Side-chain swaps in a nanobody against a putative arsenate reductase

Target, a putative arsenate reductase: MKRIAFLCIKNSCRSQIAEALCRHLGGDRFTCYSAGSEPGDNVDPTAVRLMQEIYGSDLSTHRPKKISDLPKIDIIVTMGCGIACPVIPGTQRIEWHIDDPVGKDYDAYWMTLIHIEDYIRTLLKE

Starting binder, a nanobody (VHH): ELQLVESGGGLVQAGGSLTVSCAASGRISGIPSMGWSRQAPGKERELVAGIRRDGSTIYADTVKGRFTISRDNAKNTLYLQMNSLKPEDTAMYYCAAIVKFTPDRLKLYWGQGTQVTVSG

Modelled complex:
């Protein structure tokens, strides 16, 4: 079973949502992780509320992690961390173009959730 | 380009019921998500209800048990049935659609809104 990690800068919103959706939708194909290049203190409260309301997922118990805290990863998916997320030899690297919802209204978070879900469903068809 | 036109808003007494509709200019089957948001005067816009491609739904806590979202793919129409209406439900109600624009890009479309006013 391949290990996949979702990376953004803070590991507080997009990558946390992606990790949770990966487990819900593809947990029989992937062991799912997330991390940040500069992890924040906590998961974004709006992301916590959204994931609880839509998937029943409790992200409030998750903690942002550094990339160095990850085990050996086979596939890395980046979301807006660009050069801040290192190239790791021997890993497949994929970039997703997902707008950062932080600082926007609840509808922007809903858009982010659906966008990530669509990317994961596309990934699972490969 | 997808266009969304809401209708069915109006004035209703507290405890009453109202259905708002959203007619889409194109096919809505297969769309990743559609939903309703609302904005009351002086407040931020909030998600009221959403429906995903697989038919699963989400509701804001303030409307659970009172509102029902549904969609009719044959008519390209999204509905919001609102029961047990309260004055705090007074708002402009907006239809939204999240559509796959390219294989790796989504696009968000908004309607113009329909006003719902609930009088005590």
């Amino acid at each position: 079973m391949k290990r996949i990690a979702f990376l953004c800068i803070k590991n507080s919103c997009r990558s946390q949502i992606a990790e949770a959706l990966c487990r819900h939708l593809g947990g029989d194909r992937f062991t799912c992780y997330s991390a940040g290049s500069e992890p924040g203190d906590n998961v974004d409260p709006t992301a916590v509320r959204l994931m609880q309301e839509i998937y029943g997922s409790d992200l409030s118990t998750h903690r942002p992690k550094k990339i160095s805290d990850l085990p050996k990863i086979d596939i890395i998916v980046t979301m807006g961390c660009g050069i801040a997320c290192p190239v790791i030899p021997g890993t497949q690297r994929i970039e997703w173009h997902i707008d950062d919802p932080v600082g926007k209204d609840y509808d922007a978070y809903w858009m982010t959730l659906i966008h990530i879900e669509d990317y994961i469903r596309t990934l699972l068809k490969e | 380009e997808l266009q969304l036109v809401e209708s069915g808003g109006g004035l209703v007494q507290a405890g009453g019921s109202l259905t708002v509709s959203c007619a889409a200019s194109g096919r809505i089957s297969g769309i990743p998500s559609m939903g309703w948001s609302r904005q009351a005067p002086g407040k931020e816009r909030e998600l009221v209800a959403g429906i995903r491609r697989d038919g699963s739904t989400i509701y804001a806590d303030t409307v659970k048990g009172r509102f029902t979202i549904s969609r009719d793919n044959a008519k390209n129409t999204l509905y919001l049935q609102m029961n047990s209406l309260k004055p705090e439900d007074t708002a402009m109600y907006y239809c939204a659609a999240i559509v796959k624009f390219t294989p790796d890009r989504l696009k968000l479309y908004w309607g113009q809104g329909t006003q719902v006013t609930v009088s005590g």

The site is mostly helical. It includes a nonpolar patch formed by target Trp110, Met111 and Ile114, flanked by the acidic target residues Asp107, Glu117 and Asp118, and a second stretch around target Ile54. The nanobody meets it with its three binding loops (CDR1, CDR2 and CDR3) and part of its framework.

All structures here are computed models, and all outcomes are predictions from them, not measurements. Numbering is sequential along each chain, and residues belong to the binder unless marked as the target's. Each step alters the parent, meaning the best design so far.

1. What is the expected effect of Arg52Leu on binding? Prediction: It should diminish binding, so the parent stays. Arg52, in CDR2, grazes target Ile54, Tyr55, Ile114 and Glu117. Leucine lacks its reach and positive charge, which may matter near the glutamate, but the variant cannot be placed reliably enough to tell.

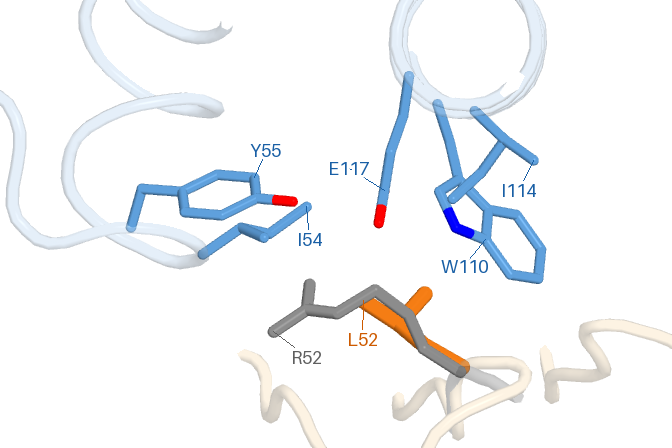
Arg52Leu is overlaid on the parent's pose near target Ile54, Tyr55, Ile114 and Glu117, with the old side chain gray, the new one orange and target residues blue. The close-ups each come from a single predicted structure, whose polar contacts are dashed; a bond that most other predictions lack is treated as absent in the text.

2. Does binding survive Arg53Ala intact? Prediction: No, it weakens, and the swap is dropped. Arg53, also in CDR2, only brushes target Asp118. The variant's position is uncertain, though trimming arginine to a methyl group plausibly removes an attraction to that acid.

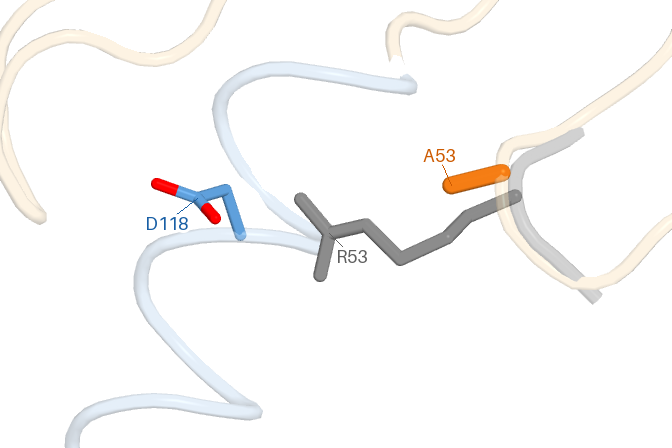
Arg53Ala is overlaid on the parent's pose beside target Asp118.

3. Arg52Asp: keep or toss? Prediction: Toss; modeled binding worsens. A short acid replaces the long base that lay near target Glu117. Repulsion is a reasonable guess, but there is no dependable model of the new contacts.

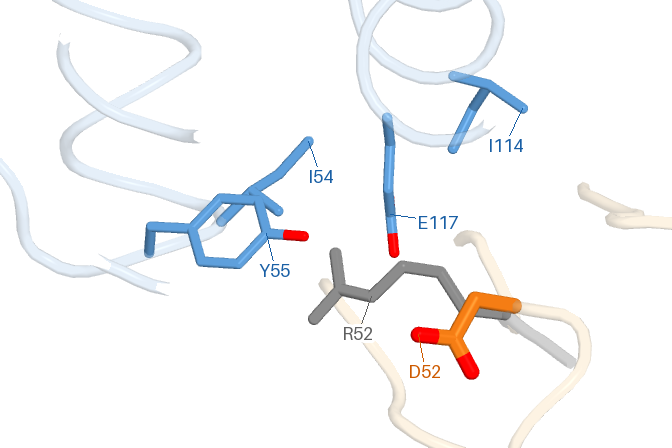
Arg52Asp is overlaid on the parent's pose near target Ile54, Tyr55, Ile114 and Glu117.

4. How does Arg53His affect affinity for the target? Prediction: Computed affinity decreases, and the parent stands. No clear binding arrangement emerges. Histidine is shorter than arginine and mostly neutral, so, like alanine, it may fail to attract target Asp118.

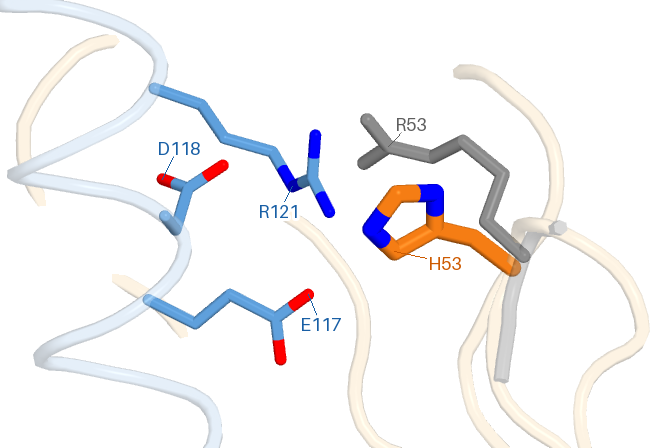
Arg53His is overlaid on the parent's pose near target Glu117, Asp118 and Arg121.

5. Judge Pro103Ile: does binding drop? Prediction: No, it climbs, and this variant becomes the parent. Pro103, in CDR3, scarcely reaches target Asp118. Ile103 rests against target Tyr119 and Thr122 and makes backbone hydrogen bonds to target His115 and Tyr119. Arg53 gains a salt bridge to target Asp118, while Asp104 trades its backbone hydrogen bond to target Tyr119 for a side-chain one. The larger nonpolar residue probably helps by covering more of the helix.

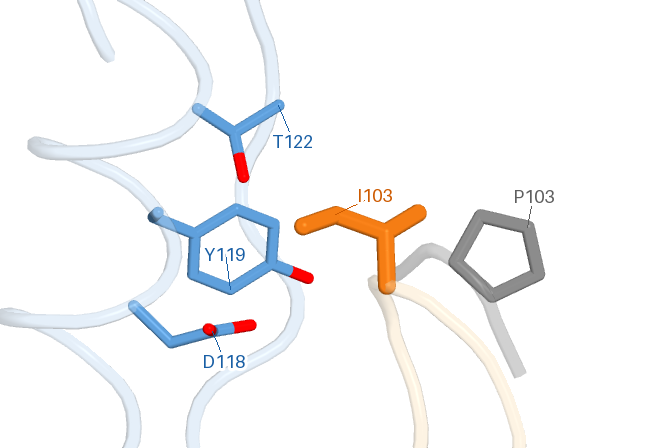
Pro103Ile is shown with target Asp118, Tyr119 and Thr122.

6. Does Arg52Asn/Lys100Tyr/Asp104Asn improve binding? Prediction: No, a large regression is expected, and the set is discarded. In the parent, Arg52 forms a salt bridge with target Glu117, and CDR3's Lys100 forms one with target Asp118. Asp104 hydrogen-bonds to target His97 and Tyr119. The variant has no reliable placement. Losing both bridges could explain the result, but no single swap can be blamed.

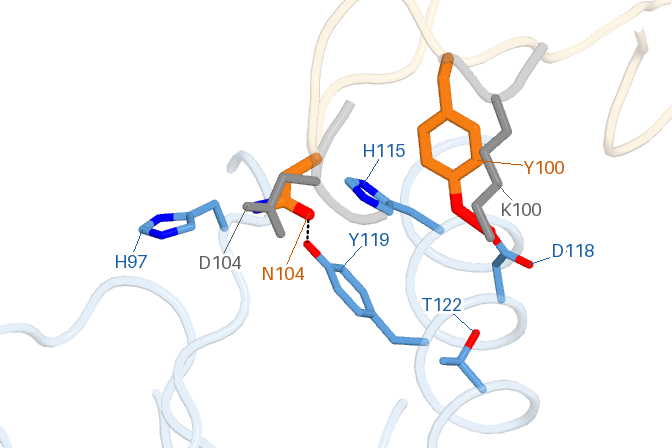
Asp104Asn and Lys100Tyr are shown with target His97, Asp118 and Tyr119.

7. What effect should Arg52Leu have on the current parent? Prediction: It is expected to diminish binding greatly, so arginine stays. Leucine cannot make the salt bridge that Arg52 now has with target Glu117. That may be why the penalty exceeds the one in step 1, although the new contacts are unresolved.

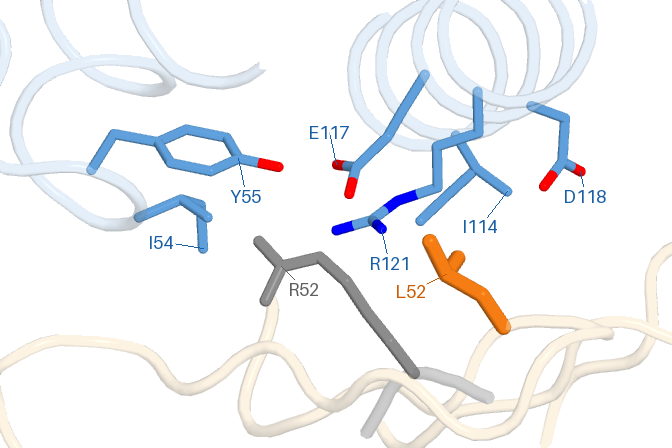
Arg52Leu is shown with target Ile54, Tyr55, Ile114 and Glu117.

8. Does binding survive Pro32Leu intact? Prediction: Yes, and it improves, so Leu32 is carried forward. Proline at this CDR1 position just skims target Ile114, whereas leucine lies against both target Ile114 and Asp118. Fuller packing apparently outweighs the loss of Arg53's salt bridge to target Asp118.

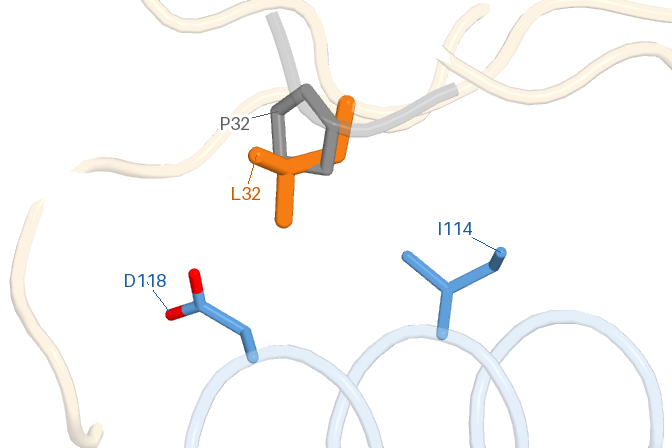
Pro32Leu is shown with target Ile114 and Asp118.

9. Lys100Arg: keep or toss? Prediction: Either; modeled binding is about the same, and the parent retains lysine. Both side chains lean on target Asp118 and form a salt bridge with it, suggesting that either long, positive residue will serve.

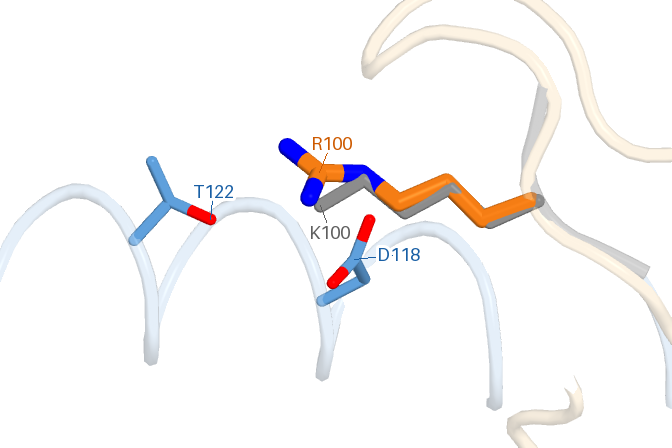
Lys100Arg is shown with target Asp118 and Thr122.

10. What does Leu106Thr do to affinity? Prediction: Computed affinity decreases sharply, and the swap is rejected. Leu106, in CDR3, nestles against target Met111, Ile114 and His115. The variant cannot be positioned with confidence; threonine is probably too short and polar to cover that surface.

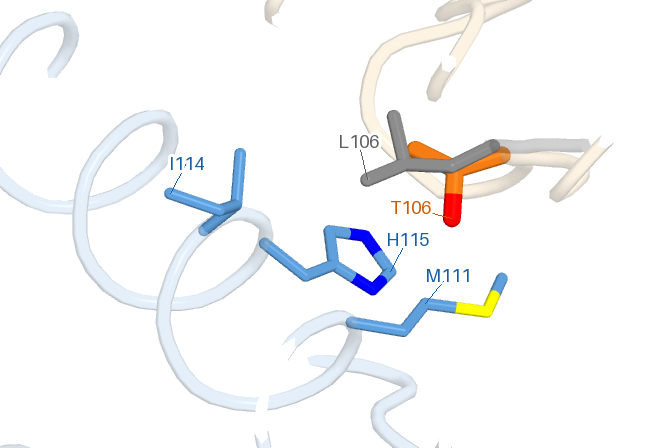
Leu106Thr is shown with target Met111, Ile114 and His115.

11. Judge Leu106Tyr: does binding drop? Prediction: Yes, it drops, so leucine remains. Tyrosine keeps the contact with target His115 and adds packing and a hydrogen bond to target Asp118. However, it leaves target Met111 and Ile114, and Ile103 loses target Thr122. The new polar bond seems a poor exchange for that packing.

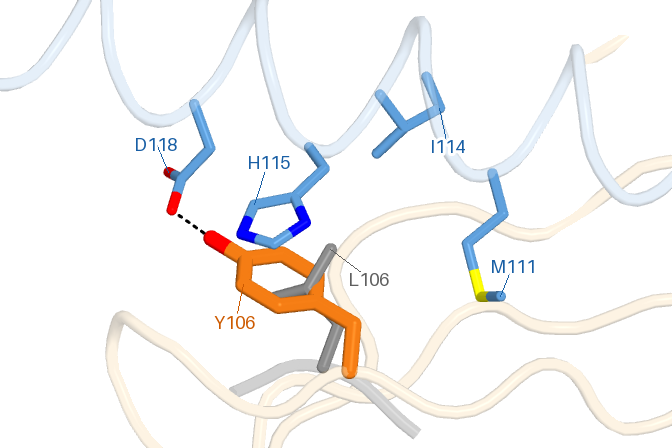
Leu106Tyr is shown with target Met111, Ile114, His115 and Asp118.

12. Is Ile98Gln an improvement in binding? Prediction: No, it is a large regression, and the parent is unchanged. Ile98, in CDR3, contacts target Trp110, Met111 and Ile114. Burying a polar amide against that greasy patch is likely costly, though the variant yields no trustworthy geometry.

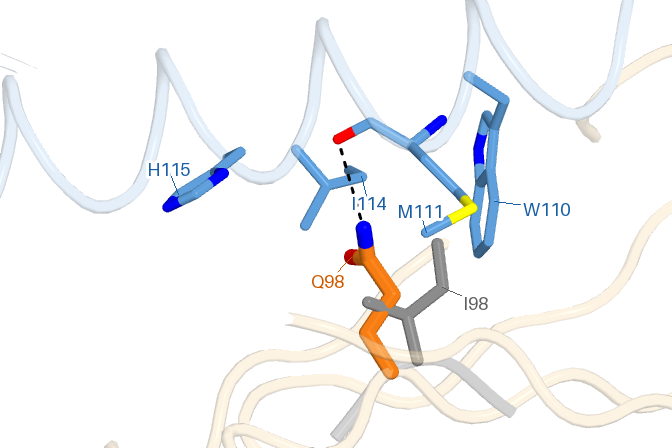
Ile98Gln is shown with target Trp110, Met111, Ile114 and His115.

13. What is the expected effect of Leu32Asn/Ser33Ala/Ile103Pro? Prediction: It should diminish binding, so none is kept. Asn32 exchanges packing against target Ile114 and Asp118 for a hydrogen bond to the latter. Ala33, in CDR1, still touches target Ile114 but loses serine's hydrogen bond and packing with target Trp110. Pro103 retains the backbone hydrogen bonds but no longer rests on target Tyr119 and Thr122. Elsewhere, Leu108 gains packing with target Asp107, and Lys100 loses it with target Asp118. Thinner packing overall may be responsible, but the three effects cannot be separated.

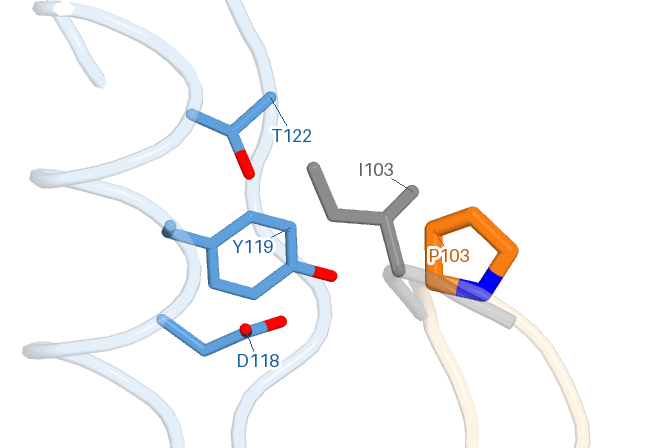
Ile103Pro is shown with target Asp118, Tyr119 and Thr122.

14. Does binding survive Met34Phe intact? Prediction: Yes, essentially unchanged, and the parent keeps methionine. Either residue at this CDR1 position makes only glancing contact with target Trp110. Ser37's hydrogen bond to target Asp107 and Leu106's contact with target Ile114 disappear without evident cost.

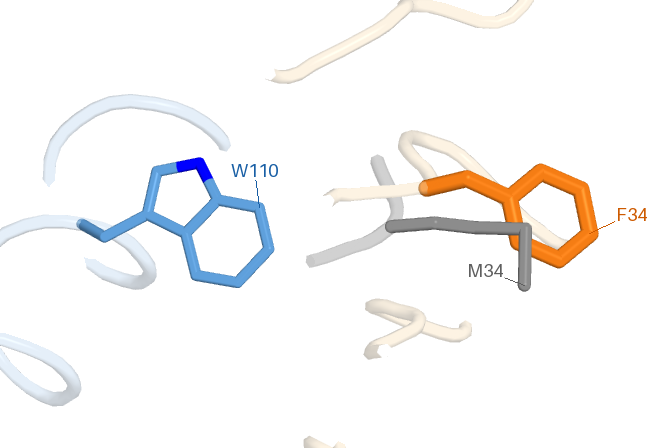
Met34Phe is shown with target Trp110.

15. Ile58Phe: keep or toss? Prediction: Keep; modeled binding improves greatly, giving a new parent. Ile58, in CDR2, touches target Ile54, while phenylalanine spans target Ile54 and Trp110. Arg52 gives up its salt bridge to target Glu117, instead hydrogen-bonding to the backbone of target Ile54 and lying against target Tyr55. Leu108 gains contact with target Asp107, Ser37 loses its hydrogen bond there, and Leu106 leaves target Met111. The ring may fill nonpolar space better, though these rearrangements could also contribute.

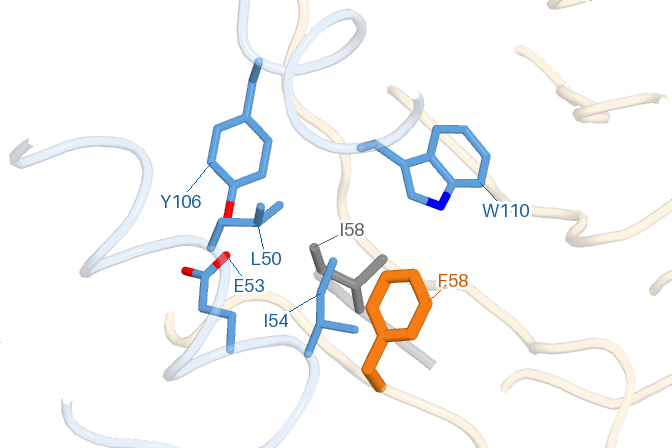
Ile58Phe is shown with target Leu50, Glu53, Ile54, Tyr106 and Trp110.

16. How does Asp104Asn affect affinity? Prediction: No discernible effect is computed, so aspartate stays. Asparagine still touches target His97 and hydrogen-bonds to target Tyr119. The hydrogen bond to target His97 goes, while Leu106 regains target Met111. The negative charge appears dispensable.

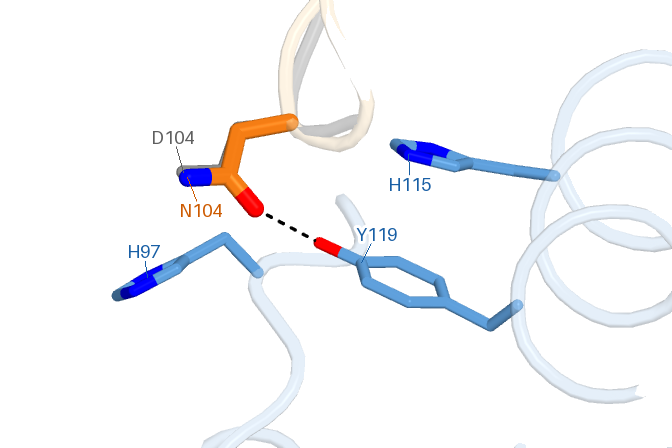
Asp104Asn is shown with target His97, His115 and Tyr119.

17. Does Met34Ile/Arg52Asn/Lys107Glu improve binding? Prediction: Yes, an improvement is expected, and all three are kept. Position 34 still only skims target Trp110, as CDR3 position 107 does target Met111. Asn52 loses arginine's hold on target Ile54 and Tyr55, leaving faint contacts. Ser33 gains a hydrogen bond to target Trp110, framework Leu47 meets target Ile54, and Arg53 meets target Glu117, while Phe58 leaves target Trp110. The swapped residues' own contacts do not explain the gain, and none can be credited alone.

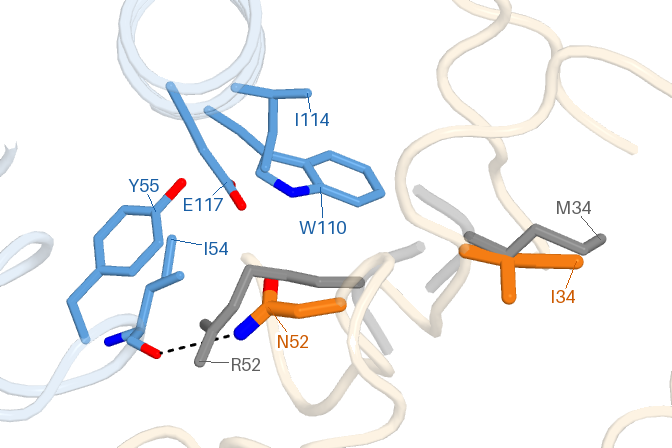
Arg52Asn and Met34Ile are shown with target Ile54, Tyr55, Trp110 and Ile114.

The best design carries Pro32Leu/Met34Ile/Arg52Asn/Ile58Phe/Pro103Ile/Lys107Glu. It is predicted to bind far better than the start, and its interface is modeled with confidence.

Its sequence: ELQLVESGGGLVQAGGSLTVSCAASGRISGILSIGWSRQAPGKERELVAGINRDGSTFYADTVKGRFTISRDNAKNTLYLQMNSLKPEDTAMYYCAAIVKFTIDRLELYWGQGTQVTVSG

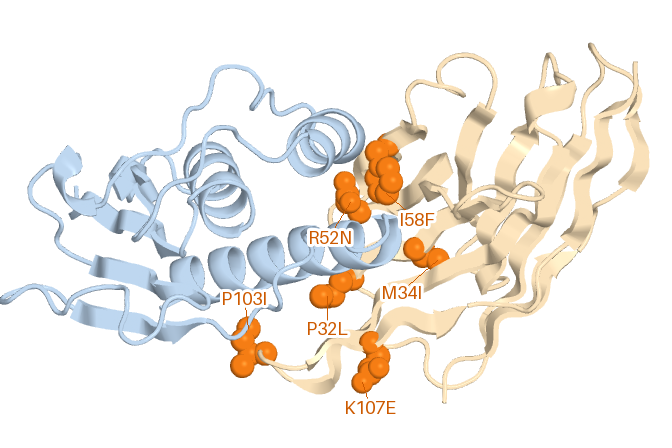
The whole final complex shows the target in pale blue, the binder in pale orange and the side chains that differ from the start as orange spheres.

For this target, the predictions favor nonpolar coverage of the helical surface. Ile98 and Leu106 cover the patch around target Met111 and Ile114, and Leu32 extends that cover. Isoleucine at 103 reaches target Tyr119 and Thr122, while an aromatic ring at 58 suits the area around target Ile54.

Among the polar contacts, the favored models keep Arg53 and a long, positive residue at 100 beside target Asp118. They also hydrogen-bond Ser33 to target Trp110, and aspartate or asparagine at 104 to target Tyr119. Position 34 appears tolerant. Position 52 seems to depend on context: arginine beats leucine and aspartate in the earlier parents, yet the best design has asparagine alongside other swaps.

The predictions argue against a polar residue at 98, threonine or tyrosine at 106, proline at 32 or 103, and removing the positive charge at 53.